Interviewer: What surface of the target does the binder cover?

Designer: A patch of loops and helices, mixing hydrophobic and charged side chains, on a Treponema protein containing a type I restriction modification DNA specificity domain. The binder is a nanobody. Every structure and binding outcome here is computed rather than measured.

Interviewer: The target sequence is: MQLGCCAEIRSGLVLSRKQARVKTENRYSLLTLKSIKPDATVSERDLGVFDAVESLNKEYLTEIGDVIVRTSMPYTSVLIDKKTYGMVVSSNFVIIRCYTDKLLPEYLFWLLNTETVKRDIFKNSAGNMLAAIKPQYFCDLDIELPSLREQKLIADFNMTARKELELLERLKTEKEKLYQFCLEDKNFEFIINKKGAVK

The starting nanobody is: QVQLVESGGGSVQAGGSLRLSCAASGVSKSMVAAGWFRQAPGKQREFVAAIDLKYGITYYADSVKGRFTITRDNAKNTMYLQMDSLKPEDTAVYYCNAQEEESDNRLVYYWGQGTQVTVSS

Backbone model:
């Protein structure tokens, strides 16, 4: 099944066409190449700001359920949710809006981030230089499209696994802070006691 | 600015091996990919191999897969192409390439001068 039969696919905005020179009432958060983290999440601190000369067409703003694909290496896809909707997407990205009676966004998010698909994207961008992949590639992409139930099983497993890994990373970070505090506090106490005893 | 300098080219008999090096200077943390391209006489430049600098994922042209290996040494800012089981059709000028995400909206490409590889029968 070609992805173009299952989703609306387009490039983001060529920013220079709508960029204002000064702050305007048409200010948006901007999804930047740097904001796409290795784990296929969006880094809030690396988001940009875009001041438009006019209100932007909704086709260039993220909607919940959009799958946004970097057109350059490493071709990471992100899934738009309640934290990331309403942002401007530049022409460095492709916007994929699934027809949800055929294709679940969470399934597509998993599929496009597989090594198999990323290698295929690369093969289709490599020539006499490494060019950005174009929306037509995704339109013509032949995908495995199981039943919506099967798509949901795969998607739910992926999203649950991703949540578990996120929680484990948070736990690791908090334990590192705790252990560092405990060890430094004890070291501090030993240093103070030795100075006092030398008296 | 980023500068790329290739080395390690030369002549070898079919079945032999060569190791190309690409040393980078002026590199920043915004470099995201590096690779090798080649151009044989009378042909267009073609992709050979690439590596994703953030994750280390490697890519190969079908014509070299299993024979060529791309690696990197981050400490030396150097990328290597190990070329084994060389064939006469591998004869070409080999170019190092790198890609930088210089800003939120720009991708910049850098090319080396090229190094000649000649494989004789």
């Amino acid at each position: 099944m070609q992805l173009g039969c299952c989703a609306e696919i387009r490039s983001g905005l060529v920013l220079s066409r709508k960029q204002a020179r000064v702050k305007t009432e048409n200010r948006y958060s901007l999804l930047t190449l740097k904001s796409i983290k290795p784990d296929a999440t969006v880094s809030e601190r690396d988001l940009g700001v875009f001041d438009a000369v006019e209100s932007l067409n909704k086709e260039y703003l993220t909607e919940i359920g959009d799958v946004i694909v970097r057109t350059s290496m490493p071709y990471t896809s992100v899934l738009i949710d309640k934290k990331t909707y309403g942002m401007v997407v530049s022409s460095n990205f492709v916007i994929i809006r699934c027809y949800t009676d055929k294709l679940l966004p969470e399934y597509l998010f998993w599929l496009l981030n597989t090594e198999t698909v990323k290698r295929d994207i690369f093969k289709n961008s490599a020539g006499n230089m490494l060019a950005a992949i174009k929306p037509q590639y995704f339109c013509d992409l032949d995908i495995e499209l199981p039943s919506l139930r099967e798509q949901k099983l795969i998607a739910d497993f992926n999203m649950t696994a991703r949540k578990e890994l996120e929680l484990l990373e948070r736990l690791k970070t908090e334990k590192e802070k705790l252990y560092q505090f405990c060890l430094e506090d004890k070291n501090f106490e030993f240093i103070i006691n030795k100075k006092g005893a030398v008296k | 600015q980023v500068q790329l300098v290739e080395s390690g080219g030369g002549s070898v008999q079919a079945g032999g091996s060569l190791r190309l090096s690409c040393a980078a200077s002026g590199v920043s943390k915004s470099m995201v990919a590096a690779g090798w391209f080649r151009q044989a006489p009378g042909k267009q430049r073609e992709f050979v191999a690439a590596i994703d600098l953030k994750y280390g994922i490697t890519y190969y042209a079908d014509s070299v897969k299993g024979r060529f290996t791309i690696t990197r040494d981050n400490a030396k800012n150097t990328m290597y192409l190990q070329m084994d089981s060389l064939k006469p059709e591998d004869t070409a000028v080999y170019y190092c390439n790198a890609q930088e995400e210089e800003s939120d909206n720009r991708l910049v490409y850098y090319w080396g001068q090229g190094t000649q590889v000649t494989v004789s029968s």

How do we tell their residues apart?

Designer: Names like M73 always mean target residues, while "positions" belong to the binder. Numbering is sequential, without an antibody scheme.

Interviewer: The first candidate changes CDR2: Y to V at position 55 and Y to H at position 59. What happens?

Designer: The first tyrosine rests against P38 and P74, the second against M73 and F122. Predicted affinity is lower, and no reliable pose emerges. Lost aromatic packing is plausible, but neither substitution can be singled out.

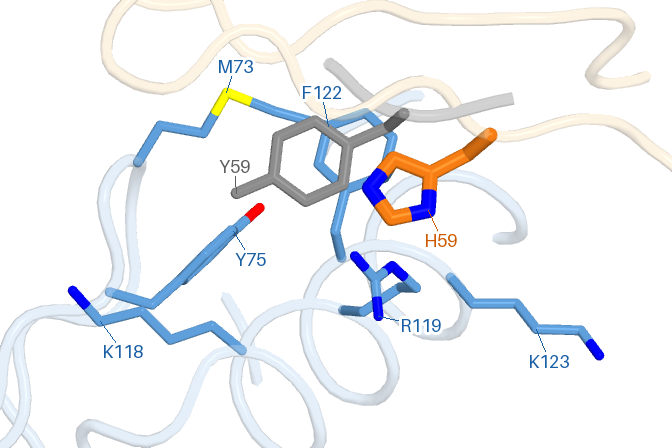
Y to H at position 59 near M73 and F122, with the old side chain gray, the new one orange and target residues blue. Only one of the repeated predictions is pictured each time, with dashes for its possible hydrogen bonds; the discussion ignores those that don't recur across predictions.

Interviewer: And I to M at position 51?

Designer: This CDR2 isoleucine only grazes M73. The prediction is essentially unchanged, so the starting design stays. Methionine finds no lasting contact, suggesting a peripheral position.

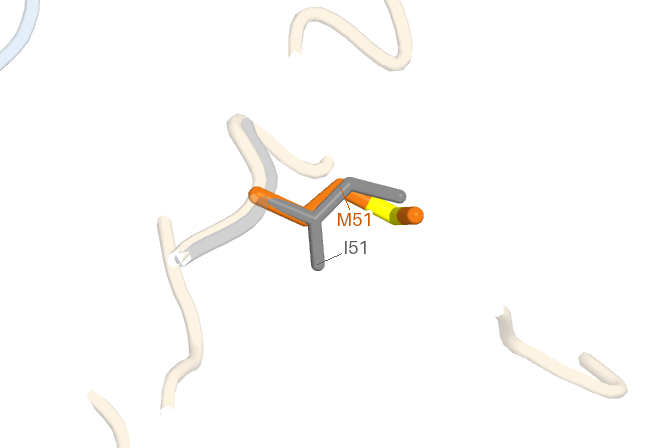
I to M at position 51, old binder overlaid on the new pose, with no target residue close enough to draw.

Interviewer: What about L to D at position 107, in CDR3?

Designer: The leucine lies against S72. This candidate comes out behind in the prediction, with no dependable placement. Partly burying a charge may be costly.

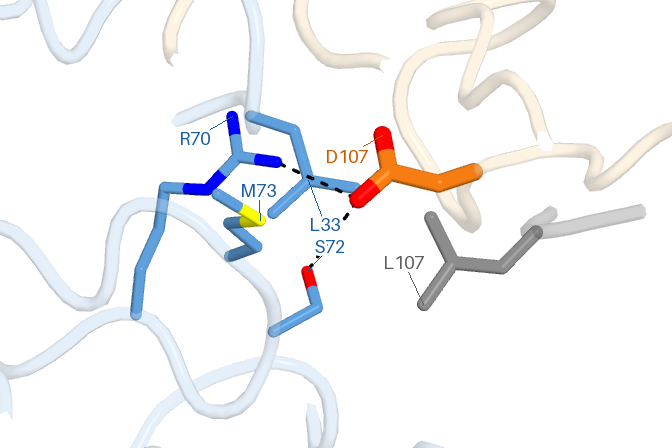
L to D at position 107, with L33, R70 and S72.

Interviewer: How does N to E at position 105 fare?

Designer: That CDR3 asparagine brushes L15, S90 and N92. Predicted affinity is about level, and the substitution is not kept. Glutamate hydrogen-bonds with L15, S16 and S91, partly through backbone atoms; the cost of shedding its water may cancel the gain.

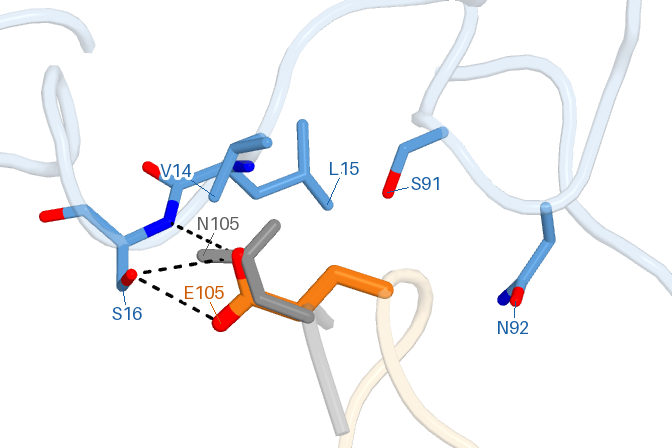
N to E at position 105 near L15, S16 and S91, old binder overlaid on the new pose.

Interviewer: And L to Q at position 107?

Designer: Again the leucine against S72 is replaced. Predicted affinity is lower, and the pose is uncertain. Since glutamine is neutral, charge alone seems unlikely to explain this position.

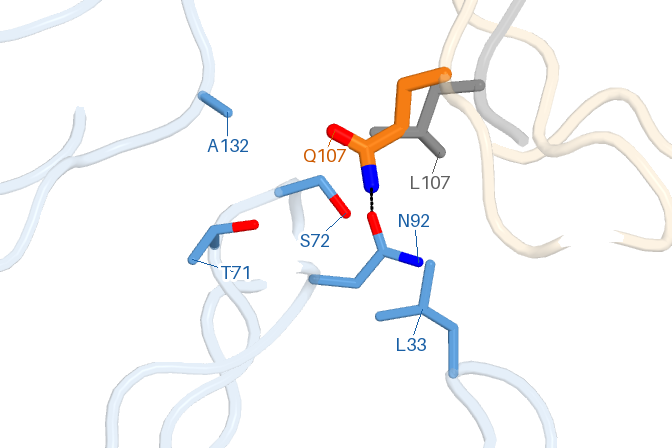
L to Q at position 107, with L33, S72 and N92.

Interviewer: What does Y to R at position 55 do?

Designer: It removes the ring lying on P38 and P74. The candidate falls behind in the prediction and lacks a trustworthy pose. Aromatic rings stack well on prolines, which arginine, like valine, probably cannot match.

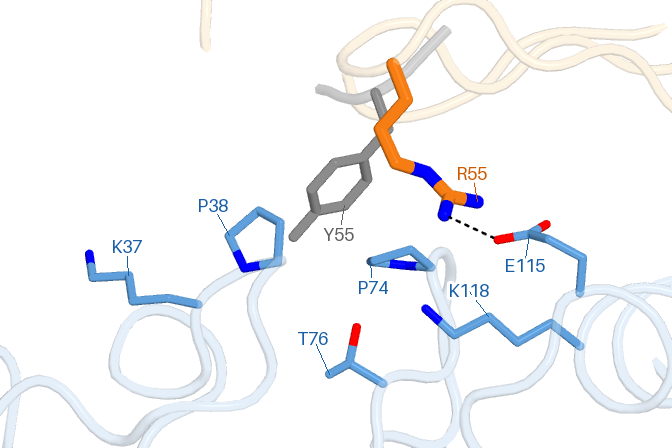
Y to R at position 55, with K37, P38 and P74.

Interviewer: And Q to G at position 99?

Designer: This CDR3 glutamine hardly reaches L130. Predicted affinity is higher, making this the best design so far. Glycine has no stable contact, but position 97 takes over from position 109 in hydrogen-bonding to the L130 backbone, and position 105 gains a backbone hydrogen bond to N92. Removing bulk may let the loop settle.

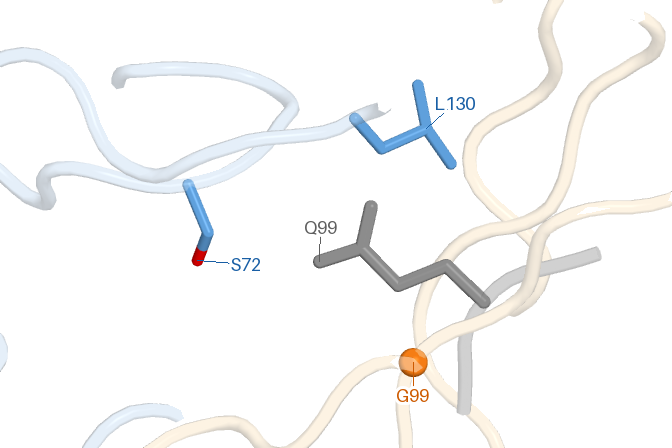
Q to G at position 99, with S72 and L130.

Interviewer: In CDR1, what about A to V at position 33 with A to M at position 34?

Designer: Both alanines lightly touch M73 and L130. The pair comes out behind in the prediction. Valine meets M73, methionine holds no contact, and the binder loses a hydrogen bond to N128 and some packing on F122 and P74. Added bulk may disturb the fit.

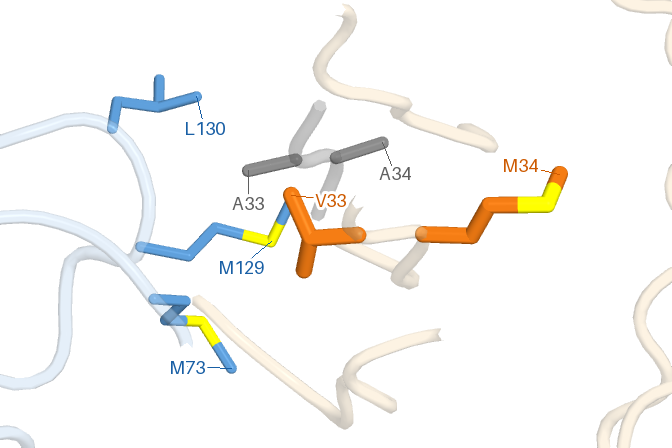
A to V at position 33 and A to M at position 34, with M73, M129 and L130.

Interviewer: And E to V at position 101, in CDR3?

Designer: The glutamate leans on L33. This candidate comes out ahead in the prediction and is carried forward. Valine only skims L33 and N92, but position 30 gains a hydrogen bond to K34, position 52 packing on P74, and position 54 a salt bridge to D46. The benefit looks indirect.

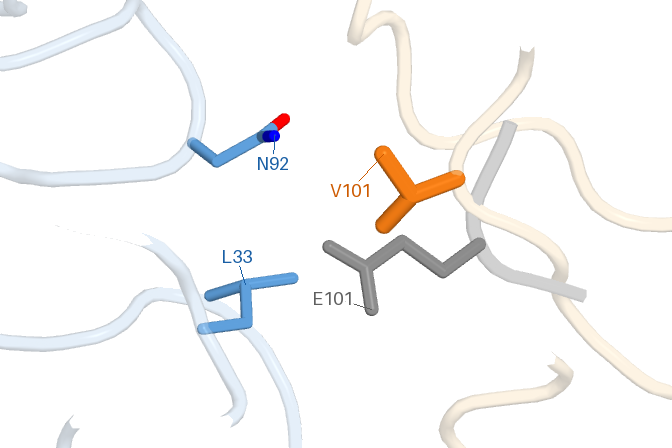
E to V at position 101, with L33 and N92.

Interviewer: What follows from D to E at position 52?

Designer: The CDR2 aspartate forms a salt bridge with R70 and touches P74. Predicted affinity is higher, so glutamate stays. It lies against both M73 and P74, probably helped by its extra methylene, although the salt bridge is absent from this model.

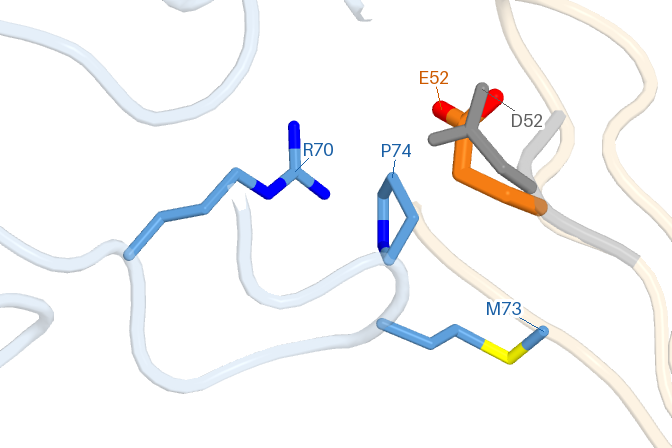
D to E at position 52, with R70, M73 and P74.

Interviewer: And N to D at position 105?

Designer: The asparagine now rests on L15, with a backbone hydrogen bond to N92. Aspartate comes out behind in the prediction. It adds hydrogen bonds to L33 and N92 but leaves L15 for T32, while other positions lose packing on L33, K34 and M73. Those losses may outweigh the new bonds.

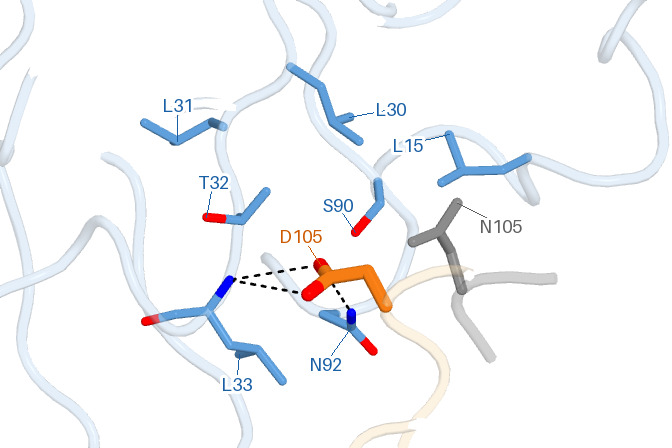
N to D at position 105, with L15, T32, L33 and N92.

Interviewer: What about V to I at position 32 with Y to L at position 109?

Designer: The CDR1 valine contacts L33, and the CDR3 tyrosine covers L130 and A131. Predicted affinity is far lower, with no credible pose. Crowding, loss of the ring, or both could be responsible.

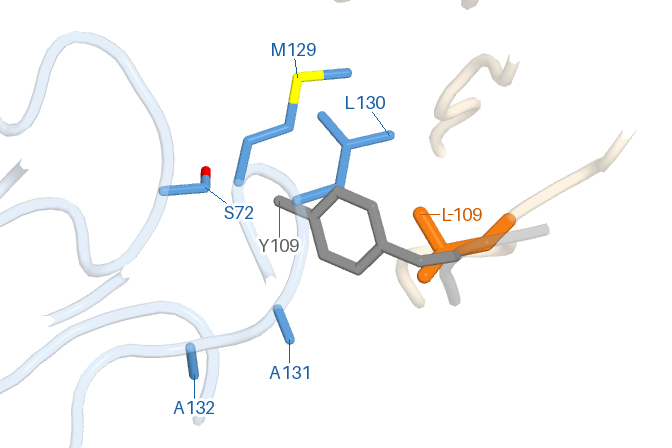
Y to L at position 109, with M129, L130 and A131.

Interviewer: And L to V at position 107?

Designer: Here the leucine makes a backbone hydrogen bond to N92. The prediction puts valine behind. It scarcely reaches L33 and N92, and position 47 loses its backbone bond to G127. With aspartate and glutamine also trailing, leucine's size and shape seem to matter alongside its hydrophobicity.

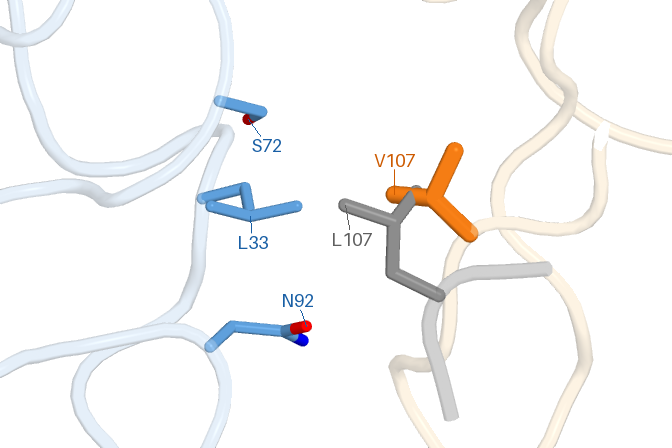
L to V at position 107, with L33, S72 and N92.

Interviewer: How about S to N at position 30 with N to D at position 105?

Designer: The CDR1 serine now has no consistent contact, while position 105 engages L15 and N92. This candidate lands far behind in the prediction. The new asparagine hydrogen-bonds to K34 and the aspartate to L33 and N92, but the binder shifts, losing framework bonds to G127 and N128. Those anchors may matter more.

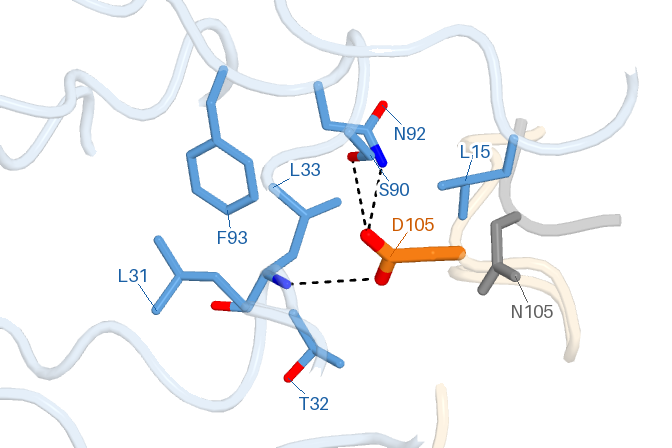
N to D at position 105, with T32, L33 and N92.

Interviewer: And N to M at position 105?

Designer: Again the asparagine starts on L15 and N92. Predicted affinity is lower. Methionine preserves both contacts and adds L30, so the contacts do not explain the result.

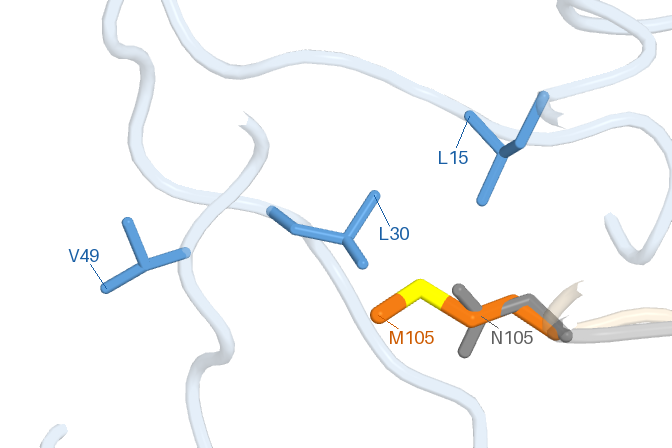
N to M at position 105, with L15, L30 and V49.

Interviewer: What about A to V at position 33 with K to A at position 54?

Designer: The alanine sits on M73; the CDR2 lysine touches K34 and pairs with D46. Together the substitutions come out ahead in the prediction, and both are kept. Valine spans M73 and L130, while the new alanine still meets K34, now joined by position 55. Fuller hydrophobic packing or less repulsion between lysines could outweigh the lost salt bridge, but neither substitution is isolated.

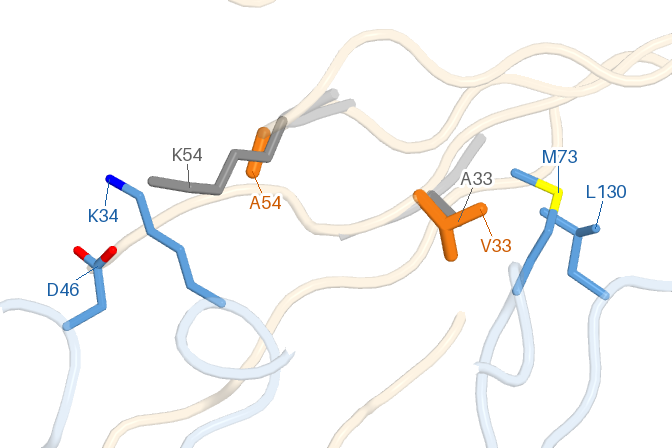
A to V at position 33 and K to A at position 54, with K34, D46, M73 and L130.

Interviewer: And A to M at position 34 alone?

Designer: The alanine just brushes L130. Predicted affinity is far lower. Methionine grazes M129, while position 33 loses L130 and positions 37 and 45 lose contacts with N128. As in the earlier pair, its bulk probably distorts the neighbouring binding surface.

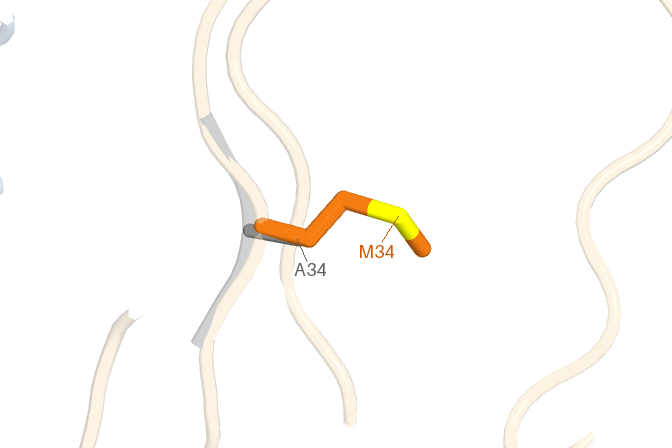
A to M at position 34, old binder overlaid on the new pose, with no target residue close enough to draw.

Interviewer: Which design is best overall?

Designer: The one carrying V at position 33, E at 52, A at 54, G at 99 and V at 101. It comes out far ahead of the start in the prediction, with a confidently modelled interface.

Its sequence is: QVQLVESGGGSVQAGGSLRLSCAASGVSKSMVVAGWFRQAPGKQREFVAAIELAYGITYYADSVKGRFTITRDNAKNTMYLQMDSLKPEDTAVYYCNAGEVESDNRLVYYWGQGTQVTVSS

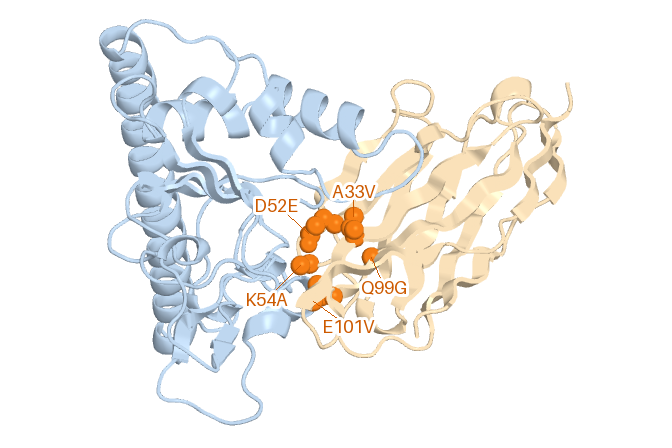
The whole final complex, target pale blue and binder pale orange, with side chains that differ from the start as orange spheres.

Interviewer: What does this target want from a binder?

Designer: The predictions favor hydrophobic cover for M73, P74, F122 and L130. In the final model, the framework grips F122 and the loop from G127 to L130 through F at positions 37 and 47, R at 45 and W at 111, helped by CDR3's N at 97. Tyrosines cover P38 from position 55, M73, P74 and F122 from 59, and L130 from 109.

They also favor glutamate at position 52, which pairs with R70 in that model, valine at 33 together with alanine at 54, glycine at 99, valine at 101 and leucine at 107. Position 105 suits asparagine, with glutamate level in the starting design. They disfavor replacing those tyrosines, methionine at 34, aspartate or methionine at 105, and new hydrogen bonds that come at the expense of existing packing or framework anchors.